Interviewer: The design is a nanobody against an ASCH domain-containing protein from Prevotellaceae. The target sequence is: MKVLTLSIKQKWFDEILAGTKKQEFREIRPNTQKKYCELDEEGYCKEKGGVLIPRHYDAIKFLTGAYTGKRPWALVEVKDARIELVCDENGNNIAYEQDGEPYFEAQAVYELGKVIDKHVKRH

The starting nanobody is: QVQLVESGGGSVQAGGSLRLSCAASGTTLSSNQVGWFRQAPGKEREGVAALIARFGAIYYADSVKGRFTVSLDNAKNTVYLQMNSLKPEDTALYYCAARKPRFPFVIPPEDFAYWGQGTQVTVSA

Backbone model:
């Protein structure tokens, strides 16, 4: 089973456990594209039929809480994944600058399924 | 063999408009990332606009946002740059360029594989 490990704020962690948070969004930057994208031999994100191919994960392990001792976690099924370019509220693509060069803002979108396993700290 | 040919440059007074064309052969522009670049004398080449038609993605540099519009005519395999409210600082040699659409989607000229010869735009005060 391929697992992506992510930190998340307590509010969203609670919504995952409650089953009300159905999607997870993660910004993709040039230095994180390997984490979220399937790459070709040249290091570029693969595409098929105009759709960027996300790196495959079966589940996400979400960690929350202070970085002390055992952090609470939830292992959550990934039902589907996609890569999207980010738009503002008017539907315009957003760009950002890194090292003096502009890039299109992009994100990975994970459709979340059931909580497979969890460790919720009582105290 | 991919070829890109720009046209539509010329001289215009400040406040005027021009439409540049980039006609392609050997590739389909709708399946590429297409960029418009410009270079003024003594300056580095800079990205002006970019289009990735299959993702519906469009970028404009801050200096041209609201004044320039990029579009694609699939039937003619041609990308246009509509330049309105032109200013003297828009004076430059304008190029179109294309690359295989891949992430990260970048504007820097060094990441584009195919280039046109350029078309001159001159804006007088």

How does it sit?

Designer: All structures and outcomes here are model predictions, not experimental findings. Numbering runs sequentially along each chain, without an antibody scheme.

The binder uses two loops. In CDR3, its F103, P104, F105 and I107 cover a largely nonpolar surface that includes target I28, P30, L52, L85 and F104. CDR2 also lies against target L52 and F104. Binder R54, K100 and R102 form salt bridges with target E47, D40 and E42, respectively. Each round is compared with the reference, the best design so far.

Interviewer: What does F103S do in CDR3?

Designer: The phenylalanine contacts target I28, Q33, C45 and A106, with a backbone hydrogen bond to C45. Serine ranks worse. The variant has no reliable pose, but such a small polar side chain probably leaves that hydrophobic patch uncovered.

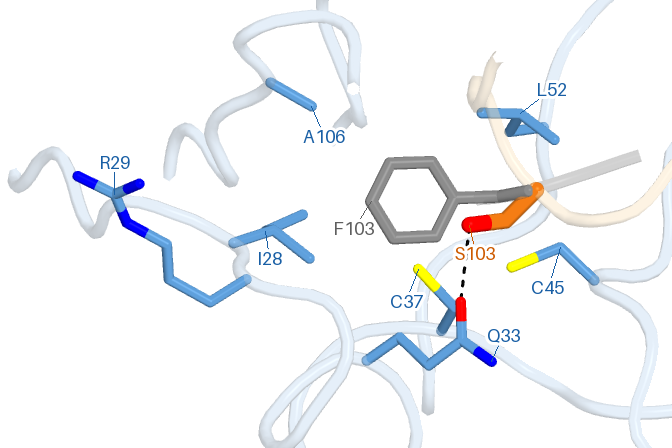
F103S near target I28, Q33, C45 and A106, with the old side chain gray, the new one orange and target residues blue. The close-ups each come from a single predicted structure, whose polar contacts are dashed; some don't hold up in repeat predictions, and the text doesn't count them.

Interviewer: And P108F, further along that loop?

Designer: The proline rests against target E101. Predicted binding is greatly improved, and this becomes the reference. The new ring only grazes target P102, while binder I107 gains contact with target Y103. Replacing proline may let the loop settle better.

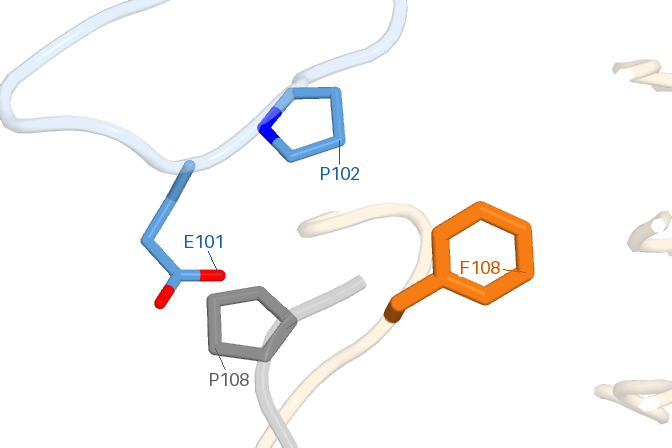
P108F beside target E101 and P102.

Interviewer: With F108 in place, what about P104V?

Designer: This CDR3 proline meets target P30, Y44 and Y103. Valine is computed to be strongly unfavorable. Its placement is uncertain; the proline ring may hold a turn that valine cannot.

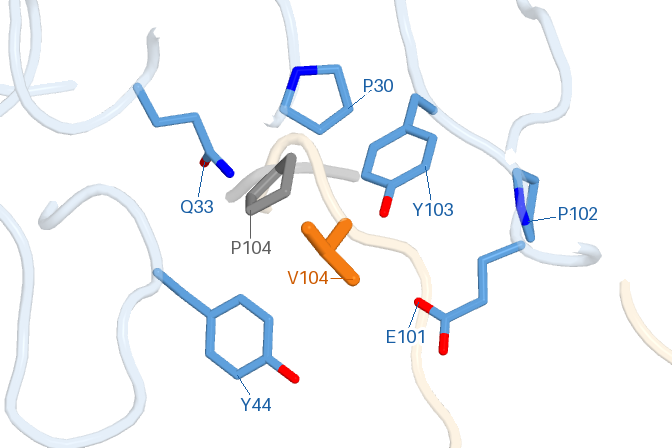
P104V among target P30, Y44 and Y103.

Interviewer: How does F55L fare in CDR2?

Designer: The ring lies on target G50 and L52. Computed binding goes down. Leucine reaches the same residues, but binder R54 loses contact with target G50, suggesting that the larger ring helps position this stretch.

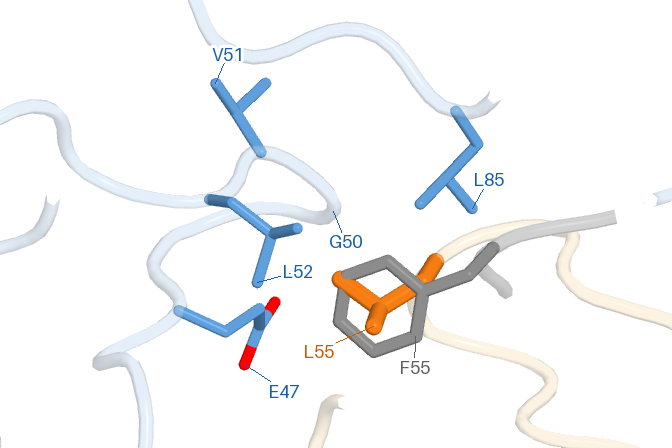
F55L next to target G50 and L52.

Interviewer: And R54G, next door?

Designer: Arginine pairs with target E47 and touches target G50. Glycine ranks far worse, with no dependable pose. It removes the charged side chain and probably loosens the loop, and either could matter.

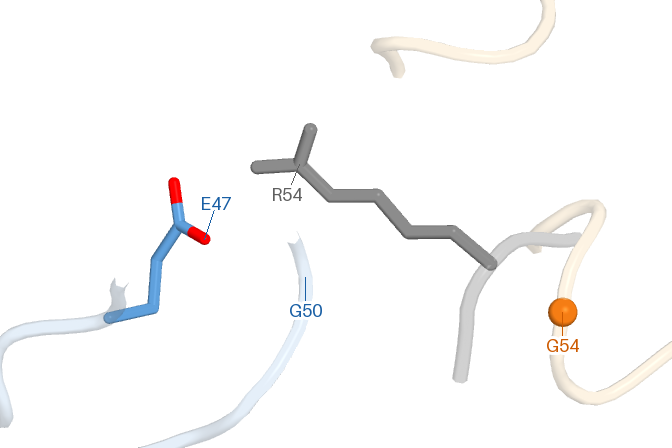
R54G laid onto the earlier design's pose, near target E47 and G50.

Interviewer: What happens with A57L?

Designer: This CDR2 alanine touches only target F104. Leucine is predicted to be advantageous and joins F108 in the reference. It keeps that contact and adds target L85 and N93, so it plausibly fills spare room. Binder F103 also gains a backbone hydrogen bond to target Q33.

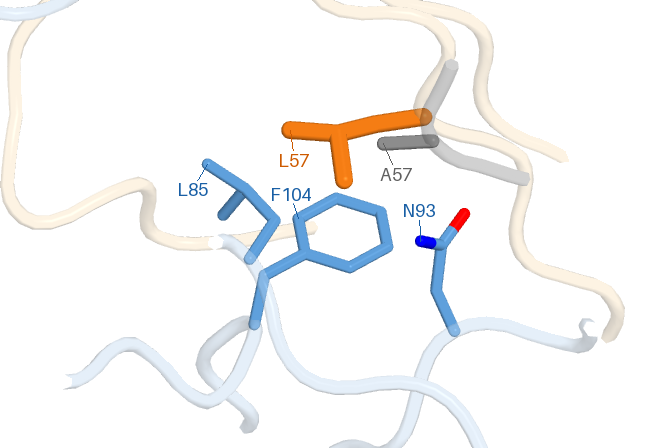
A57L with target L85, N93 and F104.

Interviewer: What does P104V do on this background?

Designer: The proline now contacts target P30, Q33 and Y103. Predicted binding is again sharply reduced, and the pose is uncertain. The CDR2 change apparently does not ease the preference for proline.

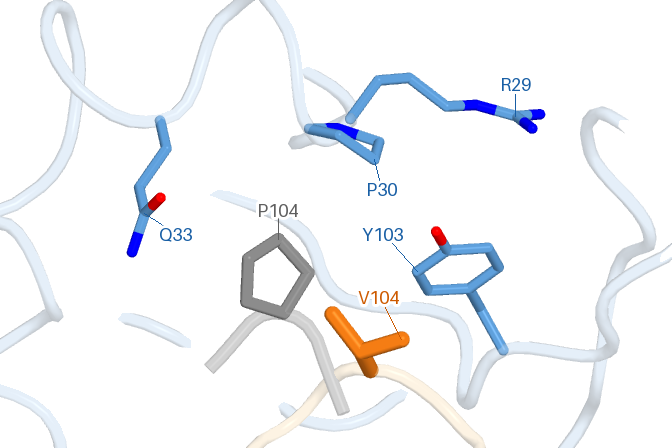
P104V overlaid on the earlier design's pose, beside target P30, Q33 and Y103.

Interviewer: How about F103L?

Designer: In this reference, the ring sits among target I28, Q33, C37, C45, L52 and A106. Leucine is predicted to be very damaging. No trustworthy contacts emerge, but hydrophobicity alone seems insufficient: the pocket may need a broad, flat ring.

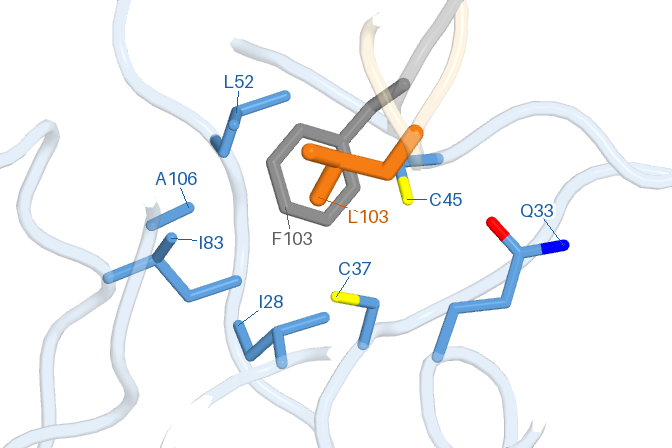
F103L amid target I28, C37, C45, L52 and A106.

Interviewer: And I107K in CDR3?

Designer: Isoleucine lies across target P102, Y103 and F104, and shares a backbone hydrogen bond with P102. Computed binding goes down steeply. The variant cannot be placed with confidence; burying a charge against those rings is probably costly.

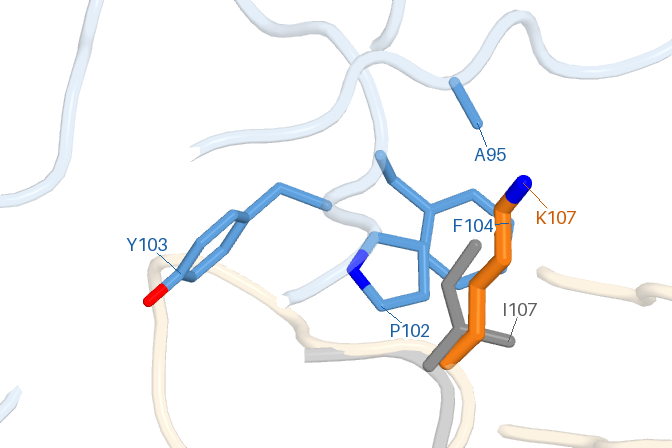
I107K against target P102, Y103 and F104.

Interviewer: F105Y adds a hydroxyl. What follows?

Designer: This CDR3 phenylalanine contacts target L52, L85 and F104, with a backbone hydrogen bond to the last. Tyrosine ranks far worse. All those contacts persist, though binder F55 loses touch with target L52. That hardly explains so large a drop, but the hydroxyl may lack a partner in these nonpolar surroundings.

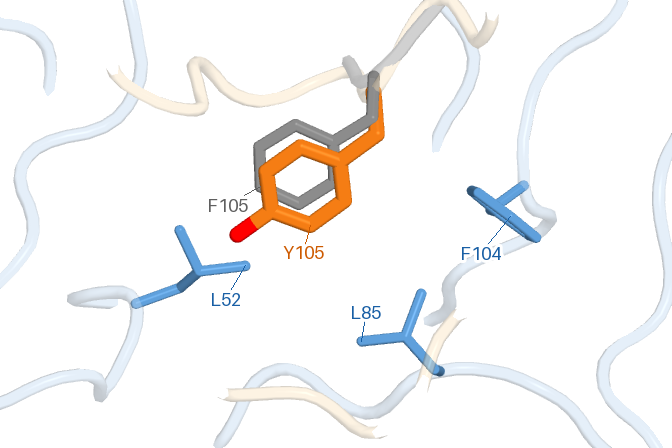
F105Y among target L52, L85 and F104.

Interviewer: And the same exchange nearby, F103Y?

Designer: The original ring occupies the pocket lined by target I28, C45, L52 and A106. The substitution is computed to be highly unfavorable, and no clear pose results. Taken with serine and leucine, this suggests a pocket that fits phenylalanine closely and cannot accommodate a polar tip.

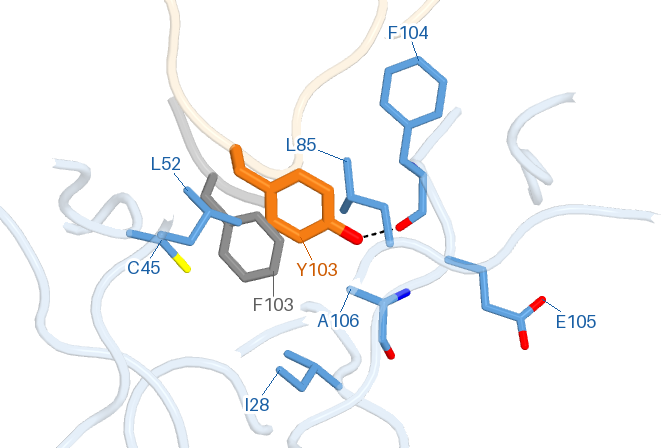
F103Y near target I28, C45, L52 and A106.

Interviewer: Back in CDR2, what does Y59I give?

Designer: Tyrosine leans on target A95 and F104. With isoleucine, predicted binding is greatly reduced. The geometry is unresolved, but a shorter, branched side chain may fail to span those residues.

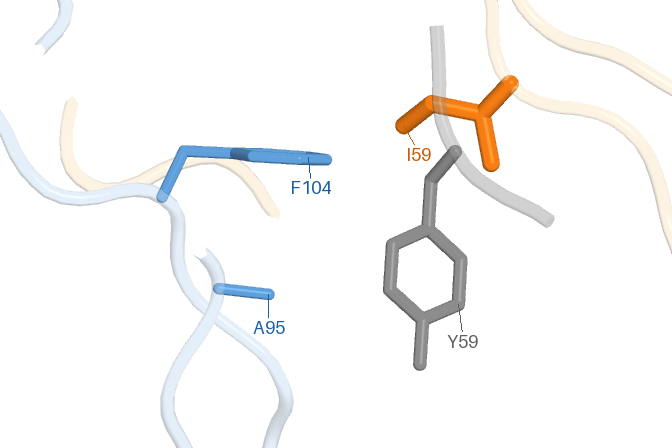
Y59I beside target A95 and F104.

Interviewer: What about P104M?

Designer: The proline still sits against target P30, Q33 and Y103. Methionine ranks much worse and yields no reliable arrangement. Since both branched and flexible hydrophobic replacements lose, proline's backbone constraint is probably what counts.

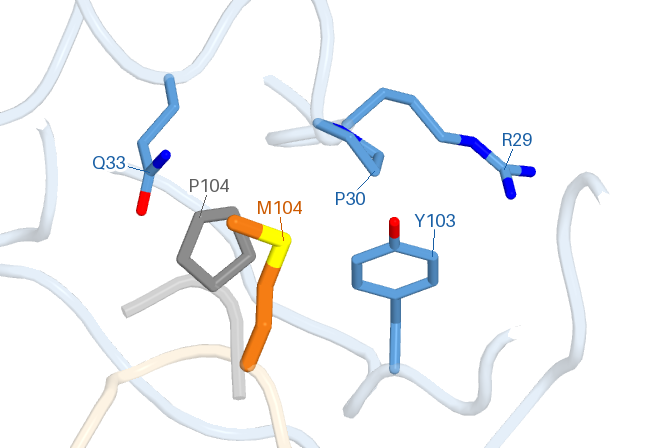
P104M with target P30, Q33 and Y103.

Interviewer: How does L57T compare?

Designer: Leucine bridges target L85, N93 and F104. Threonine is predicted to be severely damaging. Its contacts are uncertain, but being shorter and more polar, it presumably covers less of that patch.

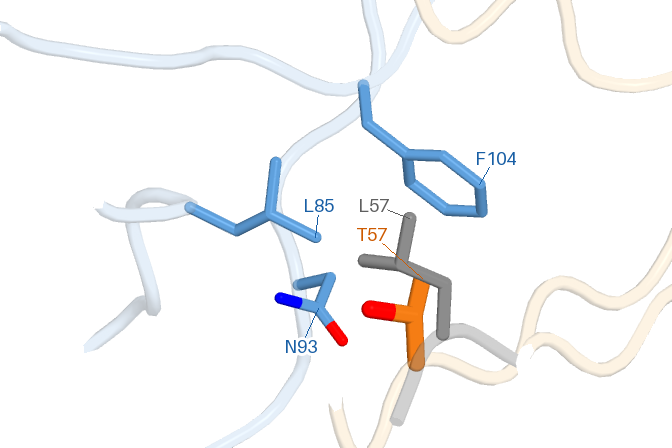
L57T near target L85, N93 and F104.

Interviewer: And L57P?

Designer: The starting point is the same leucine on target L85, N93 and F104. Computed binding goes down sharply, without a convincing pose. Proline has less reach and may also distort the CDR2 backbone.

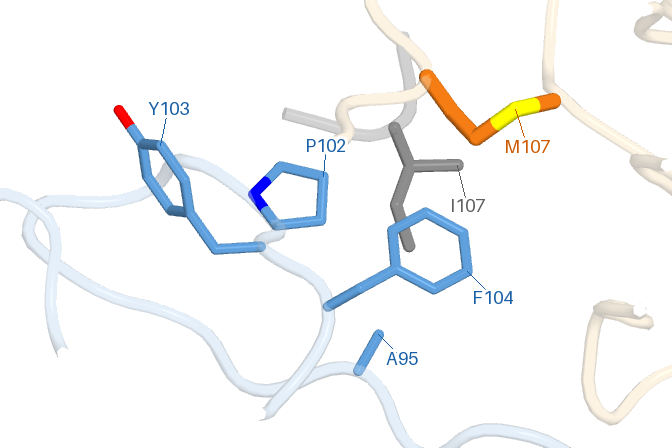
L57P laid onto the earlier design's pose, with target L85, N93 and F104.

Interviewer: What does V106K do?

Designer: This CDR3 valine touches target E101 and Y103. Lysine ranks better and is carried into the reference. It touches the same pair, while binder F103 loses its hydrogen bond to target Q33 and binder P104 loses contact with target Y103. The contacts do not explain the gain. A positive charge near acidic E101 could help, although no salt bridge appears.

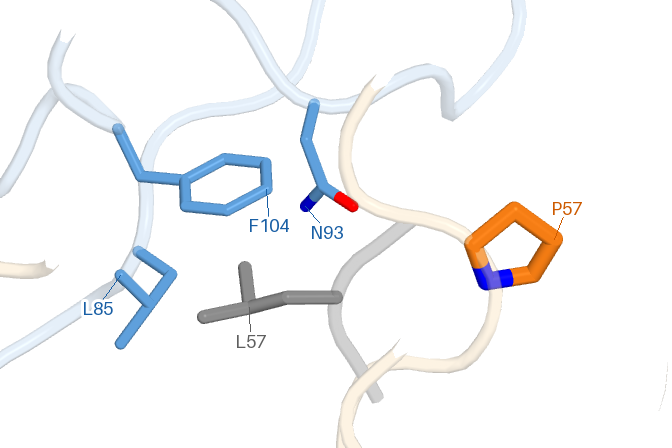
V106K beside target E101, P102 and Y103.

Interviewer: And I107L?

Designer: Isoleucine still covers target P102, Y103 and F104. Its isomer is computed to be strongly unfavorable. No pose is well supported, but since size and hydrophobicity barely change, the position of the branch probably matters.

Interviewer: How does that compare with I107M?

Designer: That round belongs earlier, between L57T and L57P, on the reference that still has V106. There too, isoleucine contacts target P102, Y103 and F104. Methionine ranks far worse, with no dependable placement, which also points to a need for isoleucine's shape.

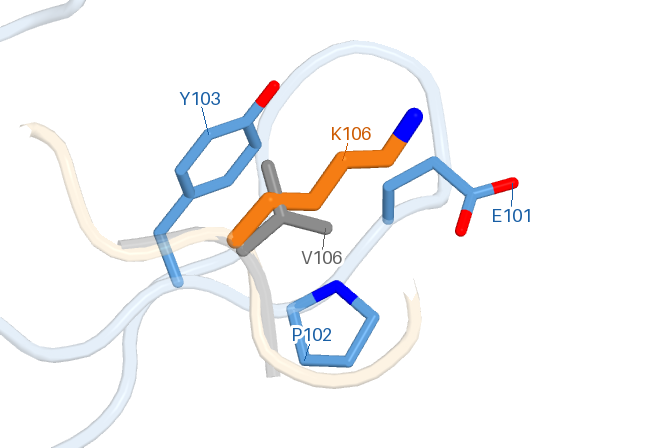
V106K with target E101 and Y103.



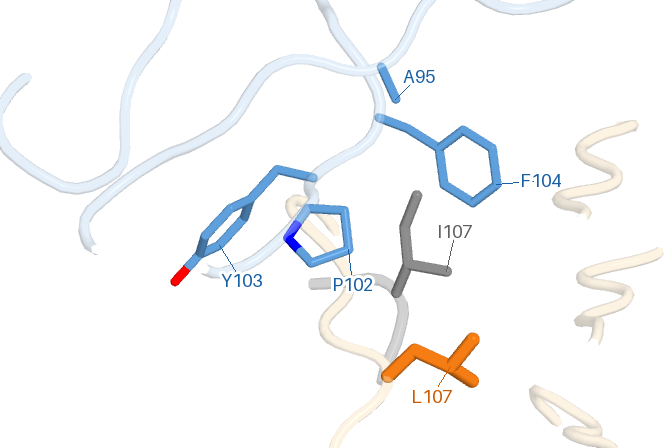
I107L overlaid on the earlier design's pose, near target P102, Y103 and F104.

Interviewer: Which design ranks best overall?

Designer: A57L+V106K+P108F, which ranks far better than the start and has a confidently predicted interface: QVQLVESGGGSVQAGGSLRLSCAASGTTLSSNQVGWFRQAPGKEREGVAALIARFGLIYYADSVKGRFTVSLDNAKNTVYLQMNSLKPEDTALYYCAARKPRFPFKIFPEDFAYWGQGTQVTVSA

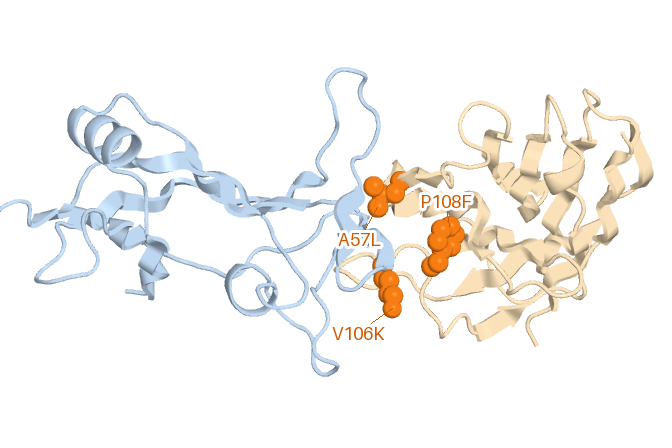
The final complex, with the target pale blue, the binder pale orange and the changed side chains as orange spheres.

Interviewer: What does this target want from a binder?

Designer: The predictions favor a closely fitted hydrophobic CDR3. Binder F103 fills the pocket around target I28 and C45, P104 meets target P30, F105 covers target L52 and L85, and I107 lies along target P102 to F104. Binder F105 and I107 also supply backbone hydrogen bonds.

In CDR2, they favor arginine at 54, aromatic rings at 55 and 59, and leucine at 57. Near target E101 and P102, they prefer lysine to valine at binder 106 and phenylalanine to proline at 108.

They argue against hydroxyls on the binder's rings at 103 and 105, smaller side chains at 54, 55, 57, 59 and 103, and replacing its P104 or I107, even with other hydrophobic residues.